The binder covers a mostly helical surface of an XkdX family protein from Bacillales, where exposed aromatic and aliphatic side chains lie among charged ones. It is an antibody Fv, and both of its chains, VH and VL, reach this surface with their CDR loops.

Target sequence: MAVLTFKVGIYARNIYLYGNERFTARDGYKGIPEEYHPPVKEYAATRFLRSEIDYALGQGWINQTEYDDTIALIPTSV

Starting design: VH: QVQLVQSGAEVKKPGASVKVSCKGSGYNDTDYSLHWVRQAPGQRLEWIGEIIVFRGITYYNQKFKGRVTLTVDISASTAYMELSSLRSEDTAVYYCARAPGRPRLGFQIDVWGQGTLVTVSS VL: DVVMTQSPLSLPVTPGEPASISCRSSQSDDDDDLLAVVNWYLQKPGQSPQLLIYGAFNRESGVPDRFSGSGSGTDFTLKISRVEAEDVGVYYCMQELFFYTTFGQGTKVEIK

Predicted complex (target, then binder):
Amino acid sequence: MAVLTFKVGIYARNIYLYGNERFTARDGYKGIPEEYHPPVKEYAATRFLRSEIDYALGQGWINQTEYDDTIALIPTSV
Amino acid sequence: QVQLVQSGAEVKKPGASVKVSCKGSGYNDTDYSLHWVRQAPGQRLEWIGEIIVFRGITYYNQKFKGRVTLTVDISASTAYMELSSLRSEDTAVYYCARAPGRPRLGFQIDVWGQGTLVTVSS
Amino acid sequence: DVVMTQSPLSLPVTPGEPASISCRSSQSDDDDDLLAVVNWYLQKPGQSPQLLIYGAFNRESGVPDRFSGSGSGTDFTLKISRVEAEDVGVYYCMQELFFYTTFGQGTKVEIK
């Protein structure tokens, strides 16, 4: 399935900011298609504050693997 | 009340560069992005690019790739758009516009600068 | 590339009568998620654009209730129930994408 770019932002906000979705089927949510996992993590790493990503982990909206993948994508100096 | 105030009108010759400034006020954080949009006389709005302020990450319309550079000076609350190798077709009003870091539903540009006329003529 | 196509491009109206502007996205969607990323702007003569409707149907603060938005699939509509003289200008639909934003061609609304 091709990634629809407008859905990337919708999924990212629902997962990291609102807690209304998950990457995988859990917590009563259906999850999102696998092809969206990398671009959604990139969207979050580029557009959300570190504190927001940390909060999502603390709320259980993302798991440790998803968190680690996202943090690895945050741009670094040098 | 968020405001964006742009630099004044510019008249340039073909081949020159222009740098338009956009100073923000009425907010104290950096969790927003700034878009640049232009409008040639009598024509549609045309998206130029976006800068995600707190990351310094930029996205450009491919039409302008290689000719446009977006930057921000966070300490001065001022963003800049520089367009090089100017042509007569670049004559337009250039707008900066803010998108909040936490849009209510989707992406929403909610505050626009007053616009800066750039005229390119020989 | 995603294209937003507006219709009509020119819309002369009589004050007090309704107006309707259509916008179609070239992006395909199996459900109505596209609604969340479609916005409407008005550019009055000599002014910067201003946000009217976000997420296809939500009025921005201060926008009169004579403006309404709707949509389904790839088709979106802005309606003005009773046009007033202050409503003249160019109306744009806009779609958010991850790394690119695109506007419709604009619909010029003017009093005839």

Binder residues carry a VH or VL label, and unlabelled residues belong to the target. Numbering runs sequentially along each chain. At the start, VL sits around Phe6, Lys7 and Ile10, CDR-H2 covers Ala45 through Leu49, and CDR-H3 reaches Arg13, Tyr18 and Glu52. All structures and outcomes here are computed, and none has been confirmed by experiment.

The first variant, VL L97N, improves predicted binding and becomes the running best. The leucine only rested against Phe6, whereas the asparagine also touches Thr5 and hydrogen-bonds to both Thr5 and the Phe6 backbone. A side chain with a polar group probably suits this spot better than pure hydrocarbon.

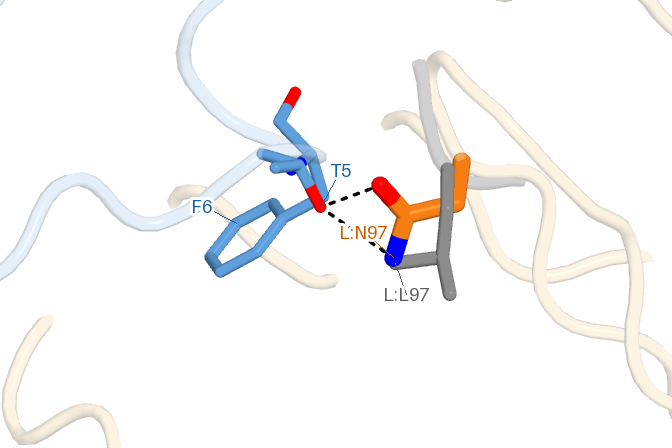
VL L97N beside Thr5 and Phe6, with the old side chain gray, the new one orange and target residues blue. Each close-up shows one of several predicted models, with close polar atoms joined by dashes; some don't hold up in repeat predictions, and the text doesn't count them.

VH R102G + VL D33L scores above the running best and is carried forward. Glycine gives up a salt bridge to Glu52, while leucine trades a Lys7 salt bridge and a Phe6 contact for packing along Lys7 and Tyr11. Meanwhile, the VH Arg104 backbone bonds to Tyr18 and VH Phe107 meets Arg13. Better packing or a more flexible loop may outweigh the lost charge pairs.

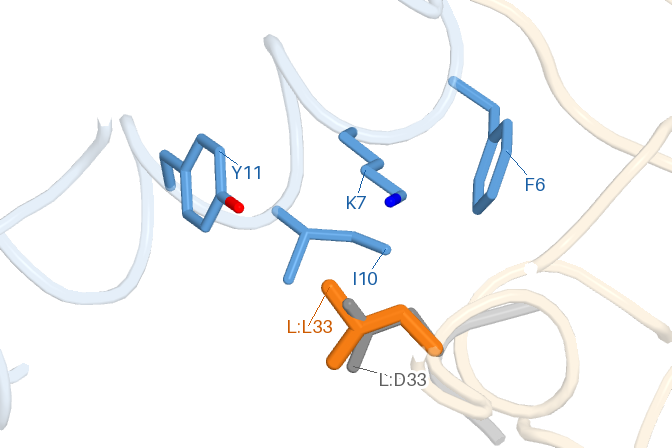
VL D33L with Phe6, Lys7, Ile10 and Tyr11.

With VH I57D + VL L33Y, predicted binding is sharply reduced. The isoleucine lay against Thr46 and Pro75, and the leucine against Lys7 and Tyr11. The variant cannot be placed reliably on the target, so blaming either the new charge or the larger ring would be a guess.

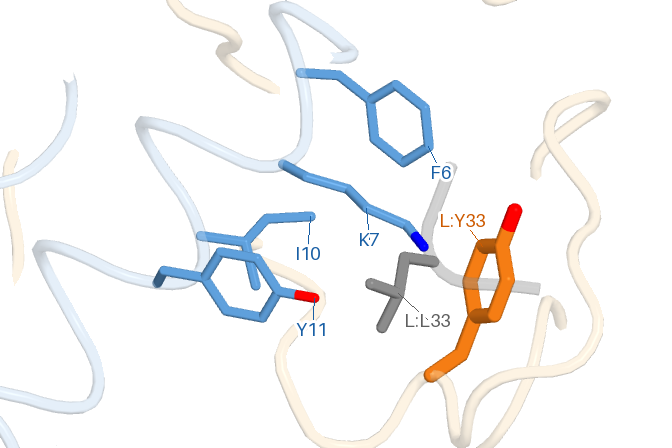
VL L33Y with Phe6, Lys7, Ile10 and Tyr11.

VH R104L + VL N97Y leaves predicted binding essentially unchanged and is not kept. VH Leu104 loses the backbone bond to Tyr18, and VL Tyr97 touches Phe6 without bonding to Thr5. New packing between VH Pro103 and Leu17 may partly compensate.

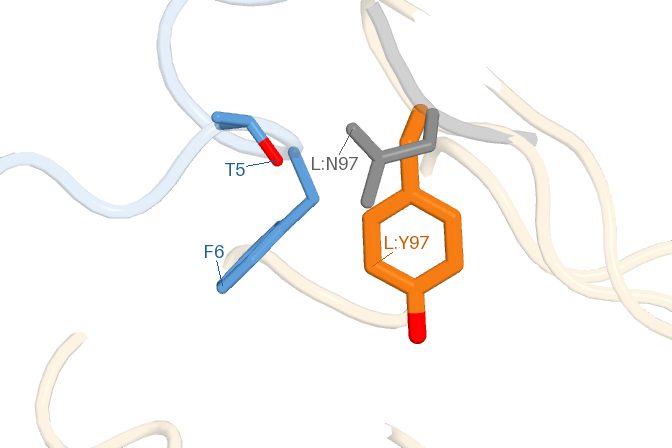
VL N97Y beside Thr5 and Phe6.

VH P103R + VL D30E + VL N97Q scores about level with the running best, which stays in place. Arginine bonds to the Leu17 backbone, where proline made only glancing contact, but glutamate drops the aspartate's salt bridge to Lys7. Glutamine preserves the Thr5 hydrogen bond with less packing. The gains and losses may cancel.

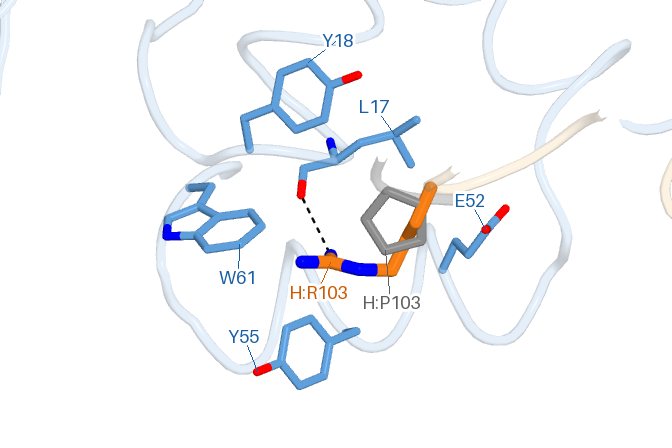
VH P103R near Leu17, Tyr18 and Glu52.

VH I52N + VH L105F + VL F98V is predicted to impair binding severely. VH Ile52 had pressed against Arg47, VH Leu105 had only brushed Tyr18, and VL Phe98 had nestled among Thr5, Val8 and Tyr43. Lost hydrophobic packing is a plausible cause, but there is no trustworthy model of the new complex to show it.

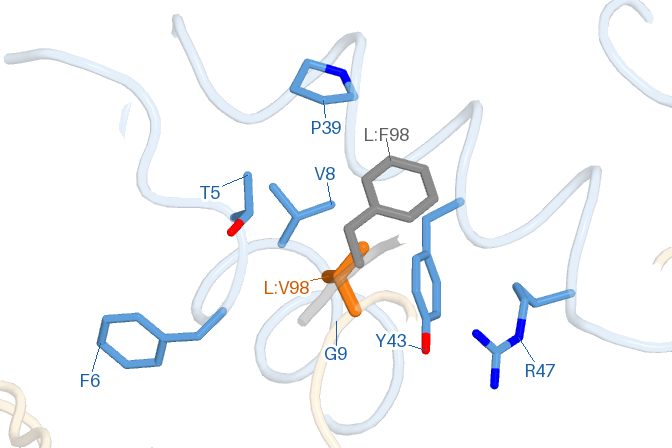
VL F98V among Thr5, Val8, Tyr43 and Arg47.

VL A36S + VL F98N + VL F99S scores far below the running best. VL Ser36 hardly reaches Ile10, and VL Ser99 loses the ring's contact with Thr5. VL Asn98 keeps the same partners as phenylalanine, though a small amide probably covers them less well. The VH Arg104 bond to Tyr18 also disappears.

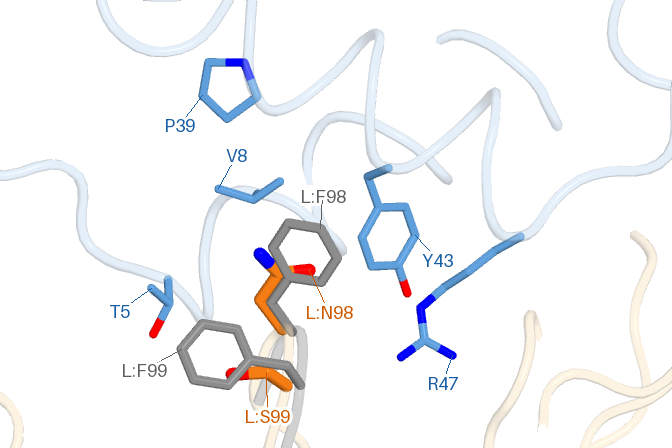
VL F98N + VL F99S with Thr5, Val8, Tyr43 and Arg47.

Predicted binding is greatly reduced by the next variant, VH R104Y + VH F107Y + VL N97L.

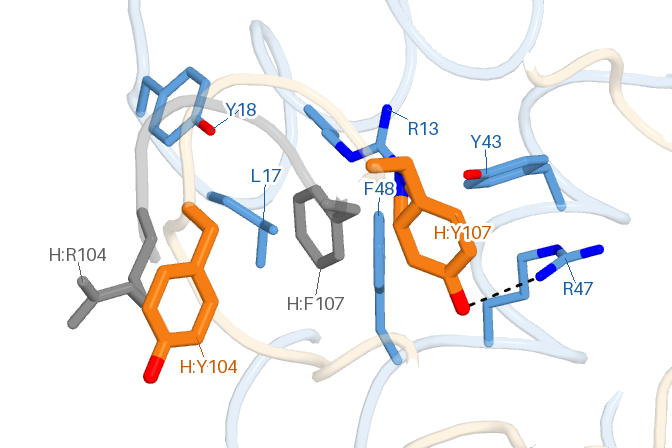
VH F107Y + VH R104Y near Arg13, Leu17 and Tyr18.

VH D31K + VH I57L + VL L34I scores far below the running best. Lysine turns a like-charge encounter with Glu52 into a salt bridge, and VL Ile34 still touches Phe6. However, VH Leu57 loses Pro75, and VL Asn97 stops packing against Thr5. Side-chain shape may matter more here than the added charge pair.

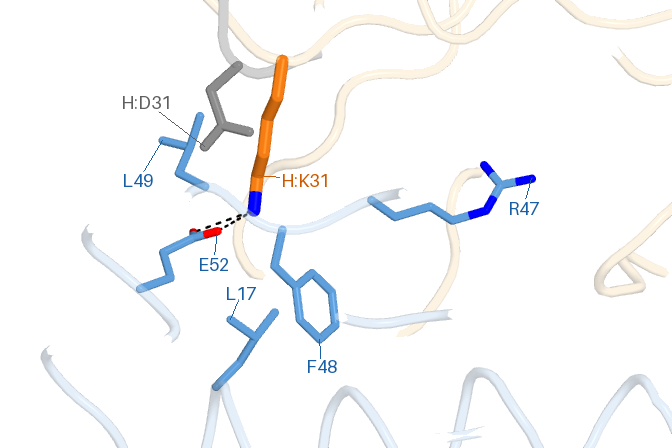
VH D31K near Leu49 and Glu52.

On its own, VH R55W reduces predicted binding. Arginine donated hydrogen bonds to the backbone of Ala45 and Phe48. Tryptophan lies against Thr46, Ile74 and Pro75 but makes neither bond, and neighbouring VH Phe54 loses its hold on Arg47 and Phe48. This helix end seems to prefer a long, flexible donor to a bulky ring.

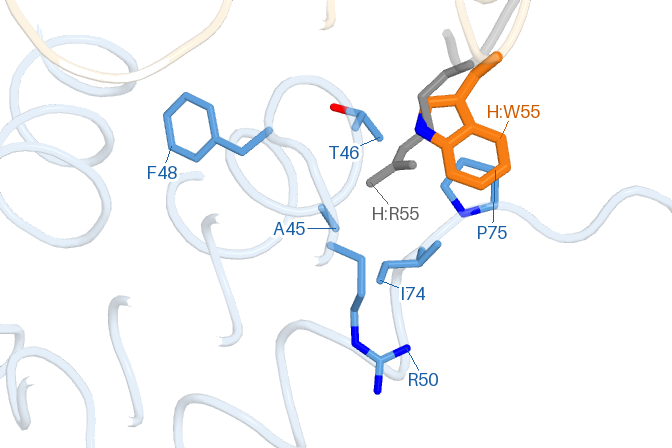
VH R55W with Ala45, Thr46, Phe48, Ile74 and Pro75.

VH P103R + VL A36Y + VL F99K is predicted to improve binding and becomes the running best. VL Lys99 exchanges packing on Thr5 for a salt bridge with Glu42. VL Tyr36 maintains the Ile10 contact, VH Arg103 only skims the target as proline did, and the VH Gly106 backbone gains a bond to Arg13. The salt bridge is an attractive explanation, although no variant isolates it.

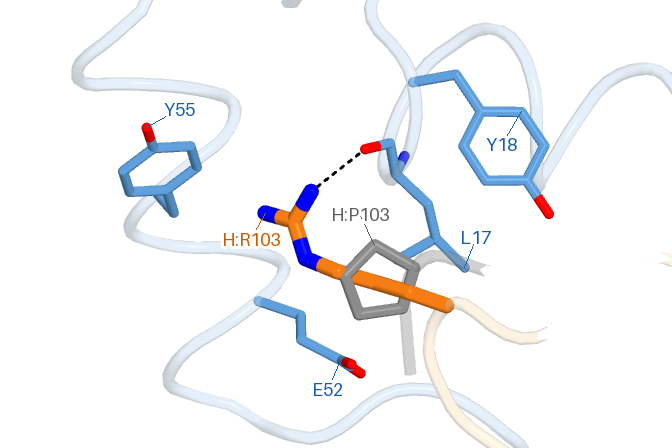
VH P103R with Leu17, Tyr18, Glu52 and Tyr55.

After VL D30E + VL N97Q, predicted binding is about the same, so neither replacement is adopted. Neither acid holds a lasting contact in this design. Glutamine retains the Thr5 hydrogen bond and adds packing on Thr5 and Phe6, suggesting that either amide can serve.

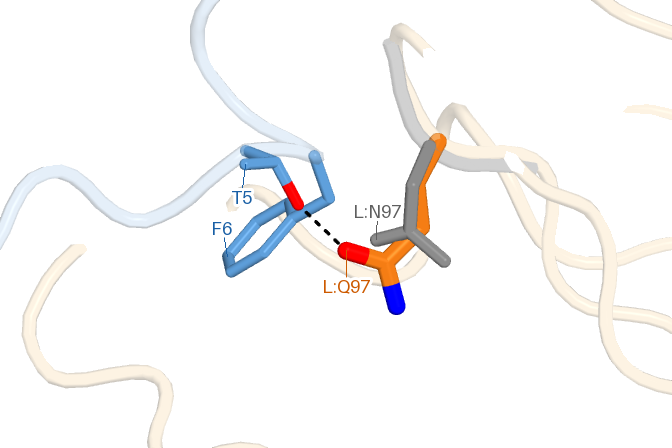
VL N97Q beside Thr5 and Phe6.

VH G102A + VL S28R + VL E96R makes no clear difference to predicted binding and is set aside. Alanine adds packing against Arg13 and Phe48, while VL Arg28 stays at the fringe. VL Arg96 brings positive charge close to Arg13 and Arg47, which may offset the extra packing.

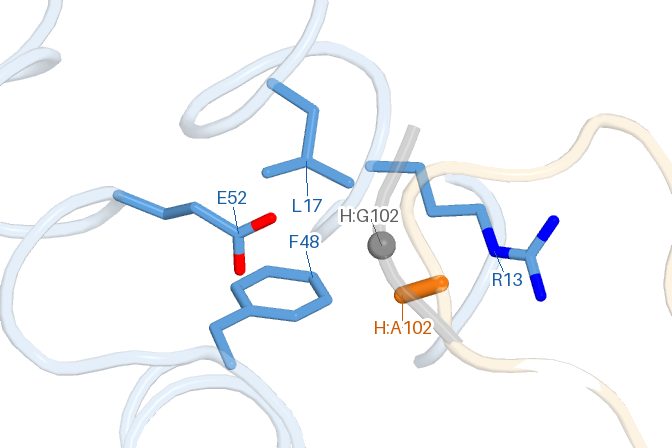
VH G102A among Arg13, Leu17, Phe48 and Glu52.

VH I52Q + VH F54Y + VH L105M scores below the running best. Glutamine keeps Arg47 but loses Thr46, tyrosine keeps Leu49 but loses Arg47 and Phe48, and methionine lets go of Tyr18. Each replacement thins the packing, so any of them could contribute.

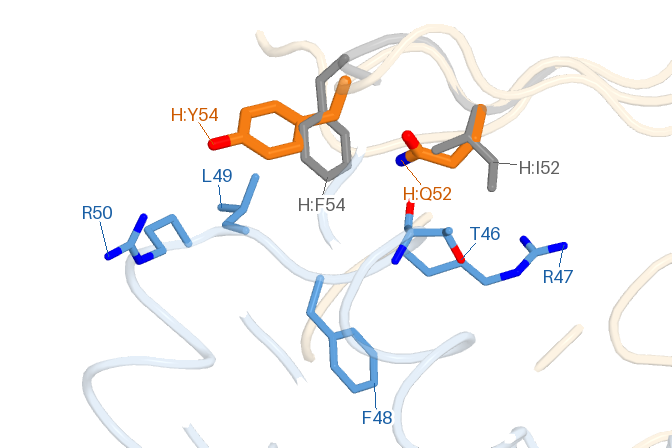
VH F54Y + VH I52Q with Thr46, Arg47, Phe48 and Leu49.

With VH R55W + VH R104F + VL E96I, predicted binding falls steeply. VH Arg55 had bonded to Ala45 and Phe48, the VH Arg104 backbone had bonded to Arg13, and VL Glu96 had made little contact. No dependable binding arrangement emerges. The tryptophan was already unfavorable alone, and the other replacements may add to its cost.

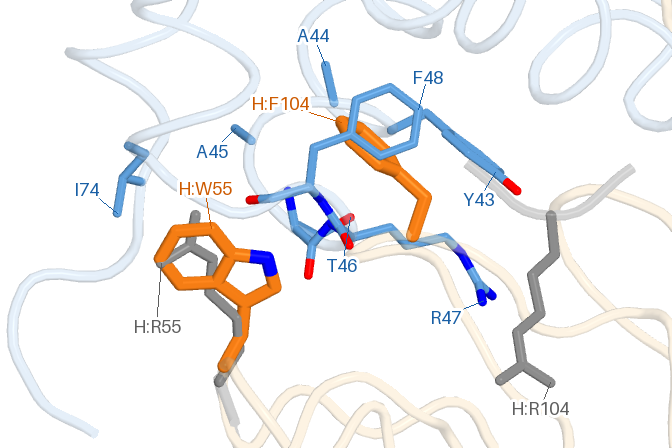
VH R55W + VH R104F laid onto the earlier design's pose, near Ala45, Thr46, Arg47 and Phe48.

VH D29F + VH I57V + VL D30E improves predicted binding, and all three are carried forward. Valine preserves isoleucine's contacts with Thr46 and Pro75, while the other two positions have no stable partner before or after. The gains appear elsewhere: VH Tyr59 bonds to Thr46, and the VH Gly101 backbone to Tyr43 and Arg47. VH Asp31 also leaves Leu49 and the like-charged Glu52. The loops may be settling into a better fit, though it is unclear which replacement is responsible.

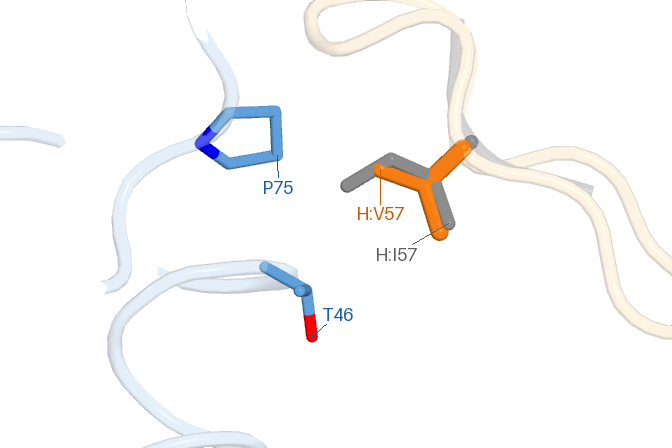
VH I57V beside Thr46 and Pro75.

VH R103D + VL V37I is predicted to impair binding greatly. In the running best, VH Arg103 now lies against Phe48 and Leu49, bonds through its backbone to Arg13 and forms a salt bridge with Glu52. Aspartate loses these contacts and sets a negative charge beside Glu52, and the VH Gly101 bonds vanish. VL Ile37 keeps Phe6 and Ile10, although VL Tyr36 slips off Ile10. The charge reversal is the likelier cause, but it is not tested alone.

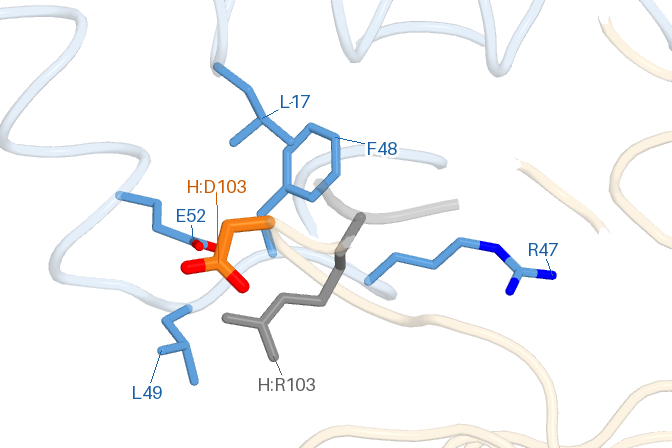
VH R103D near Phe48, Leu49 and Glu52.

The best design overall carries VH D29F + I57V + R102G + P103R and VL D30E + D33L + A36Y + L97N + F99K. It scores far above the start, and its interface is predicted with confidence.

Final design: VH: QVQLVQSGAEVKKPGASVKVSCKGSGYNFTDYSLHWVRQAPGQRLEWIGEIIVFRGVTYYNQKFKGRVTLTVDISASTAYMELSSLRSEDTAVYYCARAPGGRRLGFQIDVWGQGTLVTVSS VL: DVVMTQSPLSLPVTPGEPASISCRSSQSDEDDLLLYVVNWYLQKPGQSPQLLIYGAFNRESGVPDRFSGSGSGTDFTLKISRVEAEDVGVYYCMQENFKYTTFGQGTKVEIK

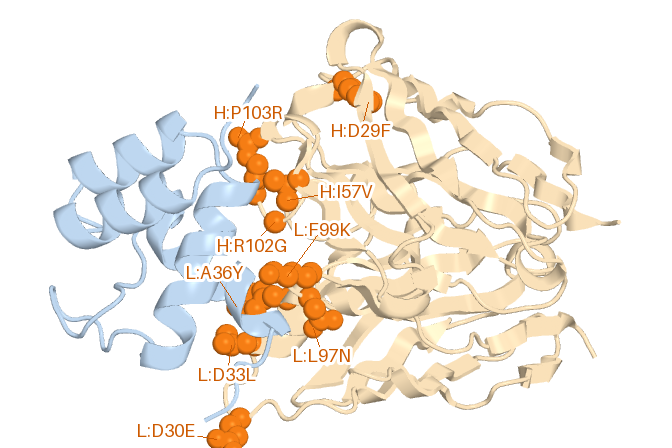
The whole final complex, with the target pale blue, the binder pale orange and side chains that differ from the start as orange spheres.

On the VL side, the predictions favor hydrophobic cover for Phe6, Ile10 and the stem of Lys7, supplied by VL Leu33, Leu34, Tyr36 and Val37, with the ring of VL Phe98 against Val8 and Tyr43. Polar partners border this patch: an amide at VL position 97 for Thr5, VL Asp31 for Lys7 and VL Lys99 for Glu42.

On the VH side, they favor VH Arg55 bonding to the target backbone, VH Glu50, Ile52 and Phe54 around Arg47, and a beta-branched side chain at VH position 57 against Thr46 and Pro75. CDR-H3 contributes backbone hydrogen bonds and places VH Arg103 beside Glu52.

The clearest thing to avoid is tryptophan in place of VH Arg55. On the weaker evidence of combined replacements, the predictions also disfavor an acid at VH position 103, polar residues at VH position 52, aspartate or leucine at VH position 57, and loss of the VL Phe98 ring.